Mutational series of an 82-residue minibinder against PtsH

Target, the protein PtsH from Pseudomonadota: MPRATPKLFRPSEKPRRPACLPTHPFSDGLRQEENAMQKQSIEIINKLGLHARASSKFTQTASQFQSEVWVTKNGNRVNGKSIMGLMMLAAAKGSVIELETDGPDEAAAMQALADLINDYFGEGE

Starting binder: SDEEYEDIVRRAHRAIELARSEPRKVIKHIRKIVKNYTALFDAEDEGDAEDAARYLREVKRYLRKLERLGRRVARAARRARQ

The two are predicted to dock like this:
Amino acid sequence: MPRATPKLFRPSEKPRRPACLPTHPFSDGLRQEENAMQKQSIEIINKLGLHARASSKFTQTASQFQSEVWVTKNGNRVNGKSIMGLMMLAAAKGSVIELETDGPDEAAAMQALADLINDYFGEGE
Amino acid sequence: SDEEYEDIVRRAHRAIELARSEPRKVIKHIRKIVKNYTALFDAEDEGDAEDAARYLREVKRYLRKLERLGRRVARAARRARQ
């Protein structure tokens, strides 16, 4: 079986929100401009950090969402849906990563991934 | 044991950091480590102690290779600055 490795270390393009053009009267100060992404810094708190099993759980959770998921540590940005990308971060306990989610379910994706991390990736420690 | 797994993870993370400037070379070794870790966990879940021990030995073997790569990359970087 050939190894098909996703290209996980390339920065992805930006999701830019378009400029909002109101097509209706402002009814409540509605702004159609929303930041098109969620971004949060999170500390890795589980004993083994982003090791193989934790990275697998992260990618399984991230892959449940339509949104793009990106993880940055020390300027190295990787695809959060790629186990190889996550392993490249070498994010040990105490590391701070920046988590980005961008897409139609970005808020749910952010919440799910933050909850996974803060629950020690289900490892109990 | 948990201490053994902690040591493996700590060493892998350090080696990846040392060789970060050569990501394609790092990925070659990480791929083998992840494959054998996955097989190890599957064998443990099935109660197959012989396979689990074999896969753990393979994880350690590829970890040592990754560590050697990290040291080689670090040495080459120092020589290039001289």

The site combines a nonpolar stretch of the target (M84, M87, M88, A90 and A92) with a more mixed one (K47, L48, H51, A52 and R53). Binder helix 1 runs from target K47 and L48 toward A90 and M88, and binder helix 2 returns across the three methionines toward A52 and R53. All structures and binding outcomes here are computed predictions, not experimental measurements. Each step mutates the best design so far, called the template, and is compared with it. Mutations always refer to binder residues.

Step 1 evaluates H13F/P23L, and the predicted effect on binding is strongly unfavorable. In the template, binder H13 in helix 1 rests against target A90 and A92, while binder P23 in helix 2 only grazes target M88. The variant cannot be placed reliably on the target, so its contacts are unknown and the loss cannot be assigned to either mutation. Neither is kept.

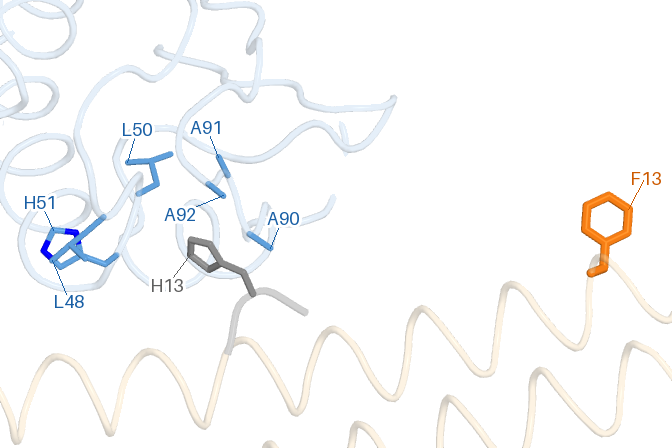
H13F laid onto the template's pose, with the old side chain in gray, the new one in orange and target residues, including A90 and A92, in blue. In every panel, a dashed line is a polar contact in that particular model; some don't hold up in repeat predictions, and the text doesn't count them.

Step 2 is T38L. With this mutation, the target is expected to be held far more tightly. Binder T38, in helix 2, has no consistent contact with the target, whereas leucine lies against target A52, R53 and S56. Binder V34 also gains a contact with target A52, and binder D45 forms a salt bridge with target R53. The longer, nonpolar side chain probably fills space that threonine leaves open, seating this part of the helix. The variant becomes the template.

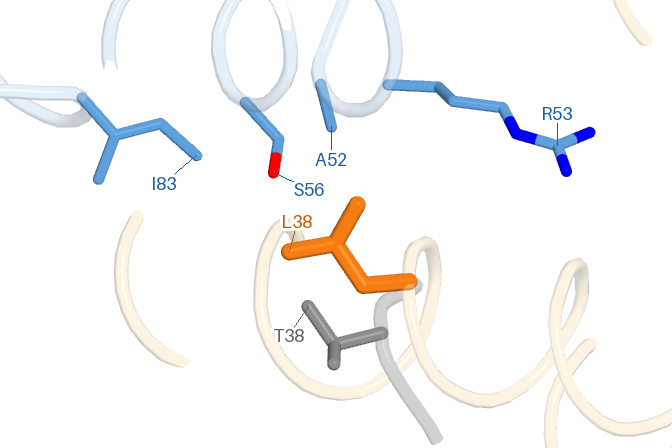
T38L beside target A52, R53, S56 and I83.

In step 3, E6D is predicted to make the binder bind the target worse. Binder E6, in helix 1, touches target K47 and L48 and forms a salt bridge with K47. Aspartate keeps the charge but is one methylene shorter, and it retains only a glancing contact with L48. The lost reach appears to matter in this template, and E6 stays.

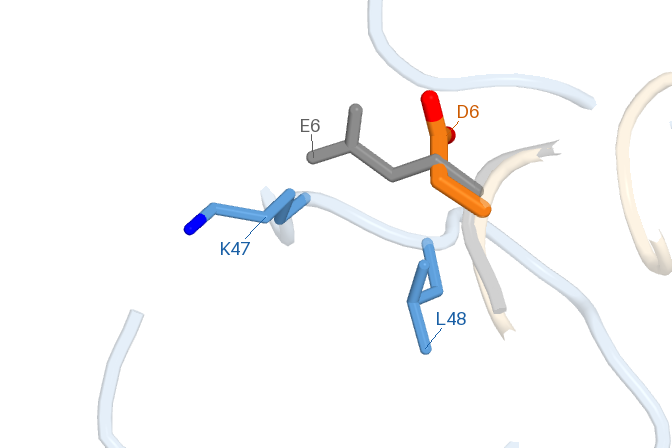
E6D beside target K47 and L48.

For step 4, modelling suggests that P23M severely hinders recognition of the target. Binder P23 has only marginal contact with target M88, yet the methionine variant has no reliable binding pose. The contacts do not explain so large an effect. Proline restricts the backbone and may help define the beginning of helix 2, which would make its role structural. The template is unchanged.

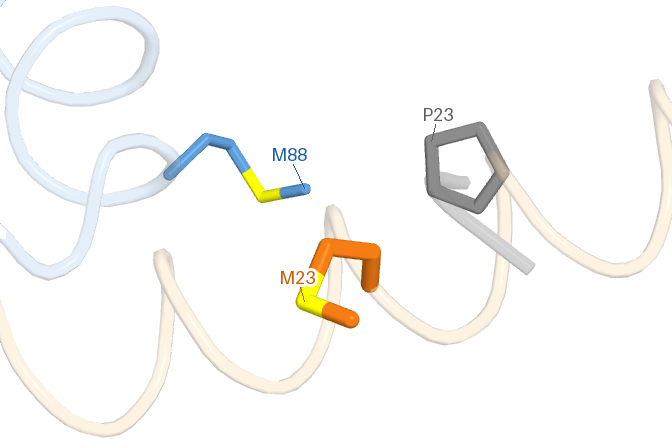
P23M laid onto the template's pose, near target M88.

Following I30L/F41E in step 5, the target is predicted to be bound better than by the template. Both positions lie in helix 2. Binder I30 contacts target M84, M87 and M88, and leucine keeps the first two. Binder F41 lies against target H51 and R53, while glutamate stays against R53 and adds a salt bridge to it. Binder Y37 picks up a contact with target H51. The new charge pair is a plausible source of the gain, but neither mutation is tested alone. Both are carried forward.

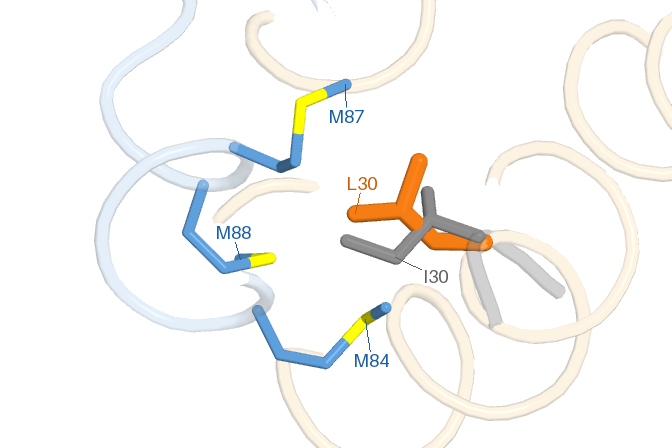
I30L beside target M84, M87 and M88.

Step 6 evaluates L30F, and the computed result is strongly unfavorable. Binder L30 sits against target M84 and M87, and with phenylalanine no dependable complex emerges. Aromatic rings often pair well with methionine, but this position, which accepts isoleucine and leucine, may lack room for a rigid ring. L30 is retained.

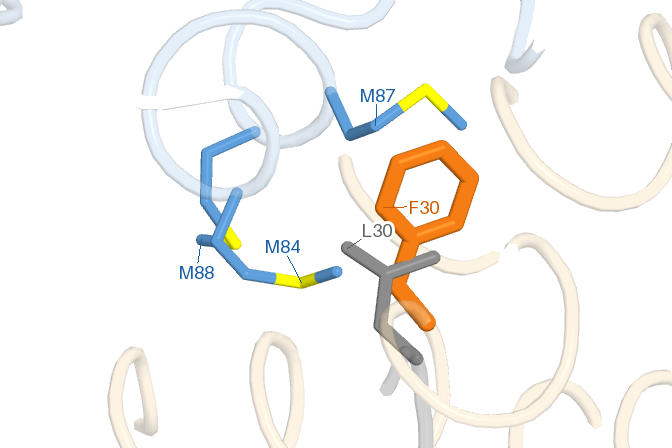
L30F laid onto the template's pose, near target M84, M87 and M88.

Step 7 introduces Y37F, with which the target is expected to be held more tightly. Binder Y37, in helix 2, contacts target H51 and A52, and phenylalanine keeps only A52. Elsewhere, binder Y5 gains a contact with target L48 and binder E41 gains a backbone hydrogen bond with target R53, while binder L38 loses its contact with target S56. Removing the hydroxyl may spare a polar group from partial burial and let the helices settle differently. This variant becomes the template.

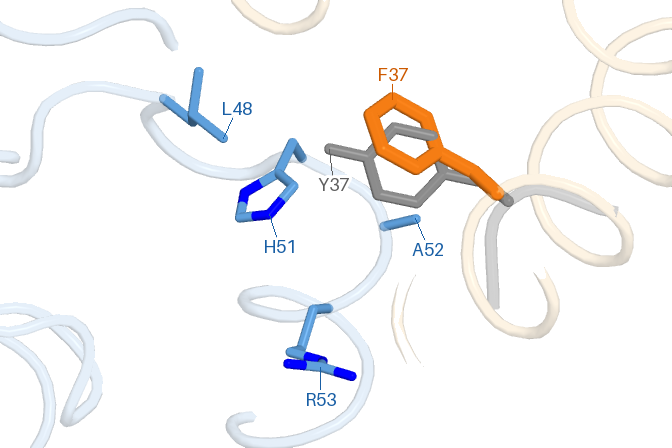
Y37F beside target L48, H51, A52 and R53.

In step 8, I16W is predicted to make binding far worse. Binder I16, in helix 1, fits against target M88 and A90, whereas the tryptophan variant cannot be positioned with confidence. Both side chains are hydrophobic, so the likely difficulty is the bulk of the indole in a space suited to isoleucine. The mutation is dropped.

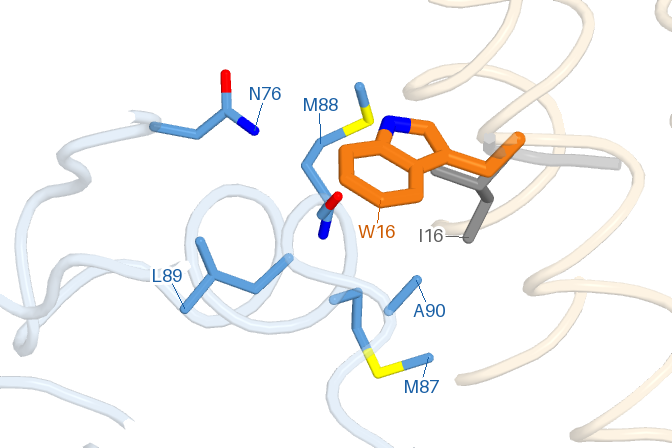
I16W laid onto the template's pose, near target N76, M87, M88, L89 and A90.

For step 9, modelling suggests that Y5L has little effect on recognition of the target. Binder Y5, in helix 1, leans on target L48, which leucine only brushes. Binder F37 meanwhile gains a contact with target H51. Either the tyrosine contact is worth little or the two changes offset each other. The template keeps Y5.

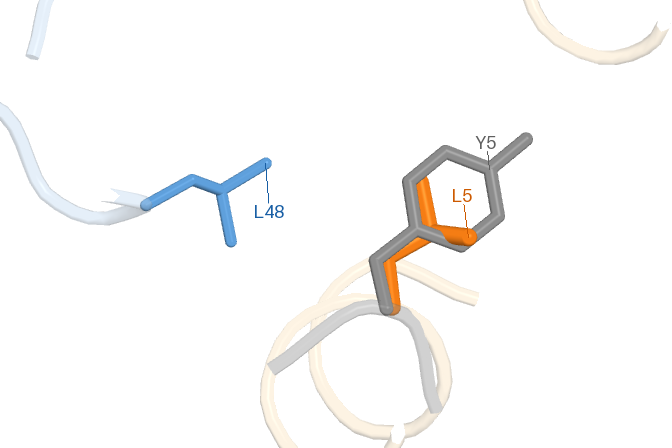
Y5L beside target L48.

Following E6D in step 10, the target is predicted to be bound about as well as by the template. As in step 3, the shorter side chain gives up the salt bridge to target K47 and scarcely reaches target L48, but here there is no clear penalty. The mutations adopted since then may make the interface less dependent on this contact, although the contacts at position 6 do not explain the difference. E6 is retained.

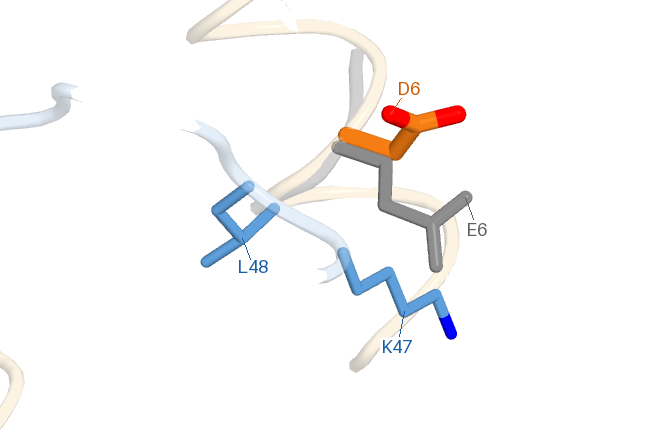
E6D beside target K47 and L48.

Step 11 evaluates V9L, and the predicted effect is neutral. Binder V9, in helix 1, contacts target H51, and leucine reaches target L48 as well. Binder D2 gains a contact with target K47, but binder E6 no longer rests on target L48, and binder I16 and E17 both lose target A90. The larger residue seems to redistribute contacts along the helix without net benefit, and it is not adopted.

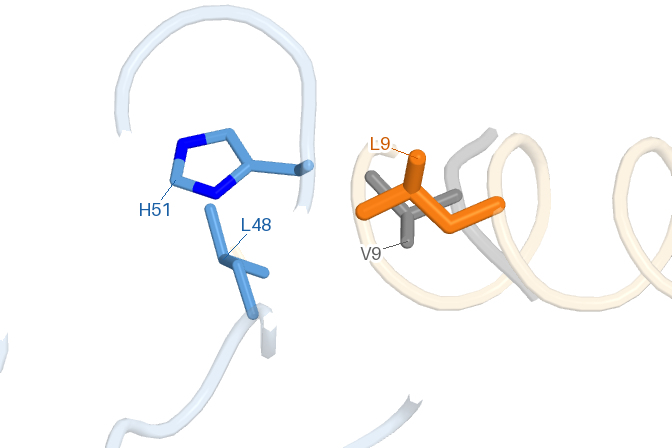
V9L beside target L48 and H51.

Step 12 applies P23M to the current template. Should it be adopted, the target is expected to be held far more weakly. The binder proline again only skims target M88, and its replacement again leaves no trustworthy pose. The same result in two templates supports a role in shaping the binder, and P23 stays.

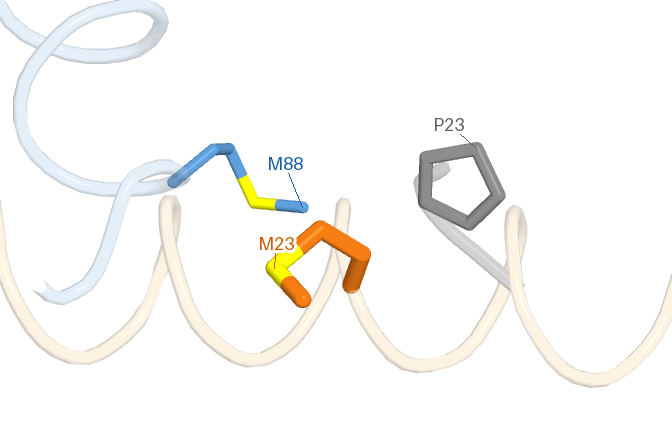
P23M laid onto the template's pose, near target M88.

In step 13, V9M is predicted to leave binding about the same. Methionine contacts target H51 just as valine does, while the salt bridge between binder E41 and target R53 is lost. Together with V9L, this suggests that position 9 tolerates longer nonpolar side chains without profiting from them. The template keeps V9.

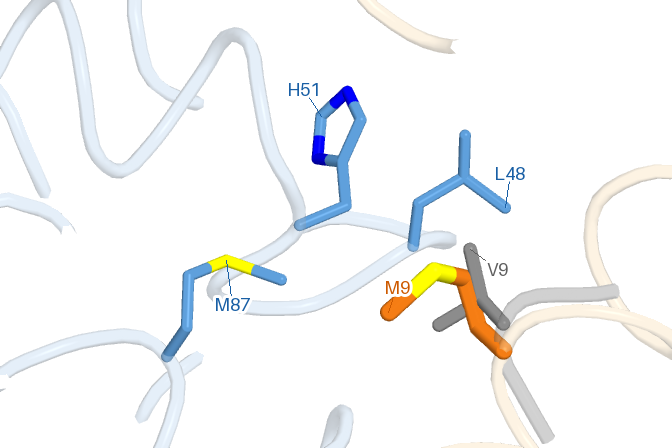
V9M beside target L48, H51 and M87.

For step 14, modelling suggests that R20Y/E41W greatly hinders recognition of the target. Binder R20, in the loop between helices 1 and 2, touches target N76 and donates a hydrogen bond to the backbone of target M88. Tyrosine touches both residues but lacks that bond. At binder position 41, tryptophan lies against target L48 and R53, without the salt bridge and backbone hydrogen bond that glutamate makes to R53. Binder D42 also loses its salt bridge to target R53. Aromatic packing apparently fails to replace these polar interactions, though the share of each mutation is unknown. Neither is kept.

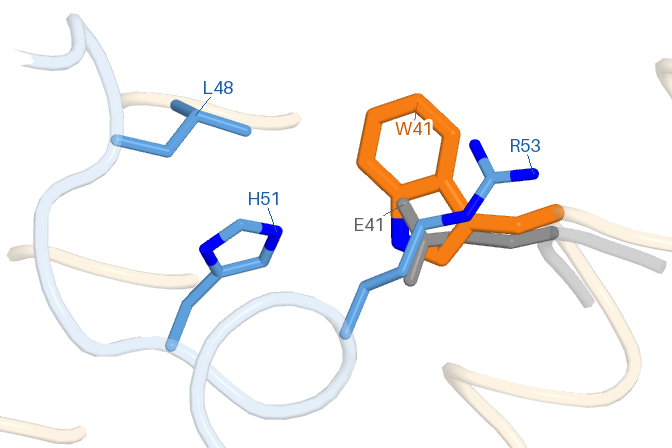
E41W beside target L48, H51 and R53.

Following H13R/D45E in step 15, the target is predicted to be bound far worse than by the template. Beforehand, binder H13 sits on target A90 and A92, and binder D45, in helix 2, pairs with target R53. The variant gives no reliable complex from which to read new contacts. A long, charged arginine may suit the two alanines poorly, but D45E could also contribute. The template is unchanged.

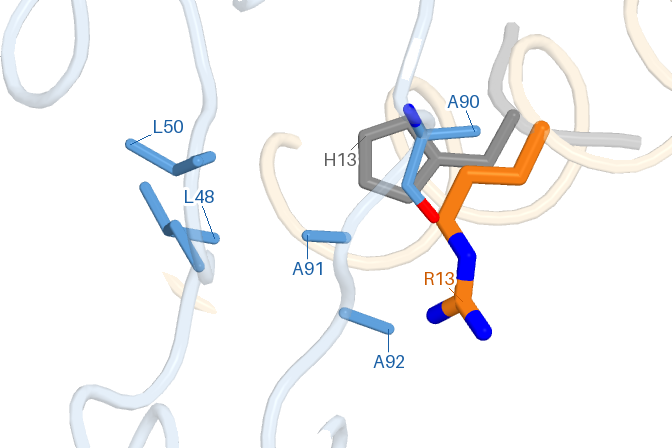
H13R laid onto the template's pose, near target L48, L50, A90, A91 and A92.

Step 16 evaluates D45S, and the computed effect on binding is neutral. Serine gives up the salt bridge to target R53 and makes no lasting target contact. Binder L38 gains a backbone hydrogen bond with R53, while binder E41 loses its own, along with its packing against that residue. The charge at position 45 seems dispensable, perhaps because binder E41 and D42 still pair with the arginine. The mutation is not carried forward.

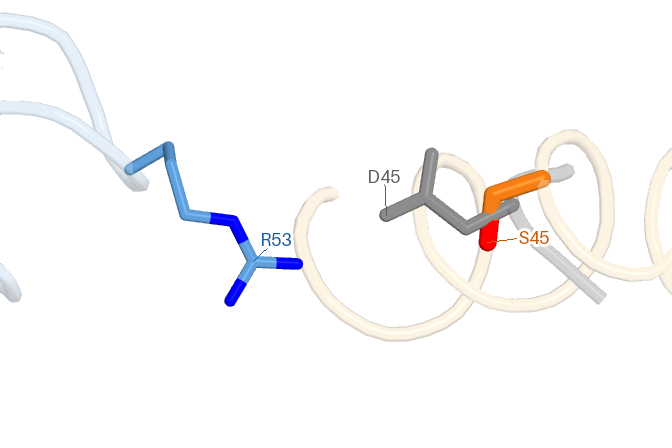
D45S beside target R53.

The best design overall is the template from step 7, which carries I30L/Y37F/T38L/F41E. It is predicted to bind far better than the starting binder, and its interface is modelled with confidence.

Final binder: SDEEYEDIVRRAHRAIELARSEPRKVIKHLRKIVKNFLALEDAEDEGDAEDAARYLREVKRYLRKLERLGRRVARAARRARQ

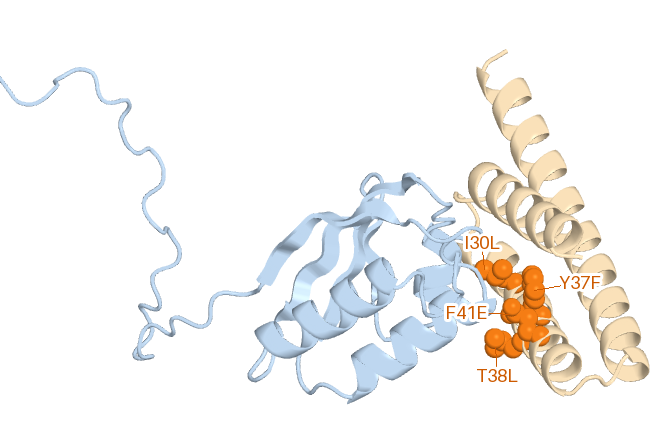
The whole final complex, with the target in pale blue, the binder in pale orange and the side chains that differ from the start as orange spheres.

Against this target, the predictions favor a nonpolar binder face built mainly from medium-sized side chains. Binder I16, V26, I27, L30 and V34 cover target M84, M87 and M88. Around target A52, leucine at binder position 38 gives the largest predicted gain, and phenylalanine is preferred to tyrosine at 37. Polar contacts border this face. Binder E41, D42 and D45 pair with target R53, although D45 can be spared, while binder E17 pairs with target K73 and binder R20 bonds to the backbone of target M88. Glutamate is the safer residue at binder position 6, opposite target K47, and positions 5 and 9 tolerate the nonpolar replacements tried.

The predictions disfavor large aromatic residues at binder positions 16 and 30, and they favor keeping P23 despite its minimal contact. They also argue for retaining H13, R20 and E41, with less certainty, because these residues are replaced only in double mutants.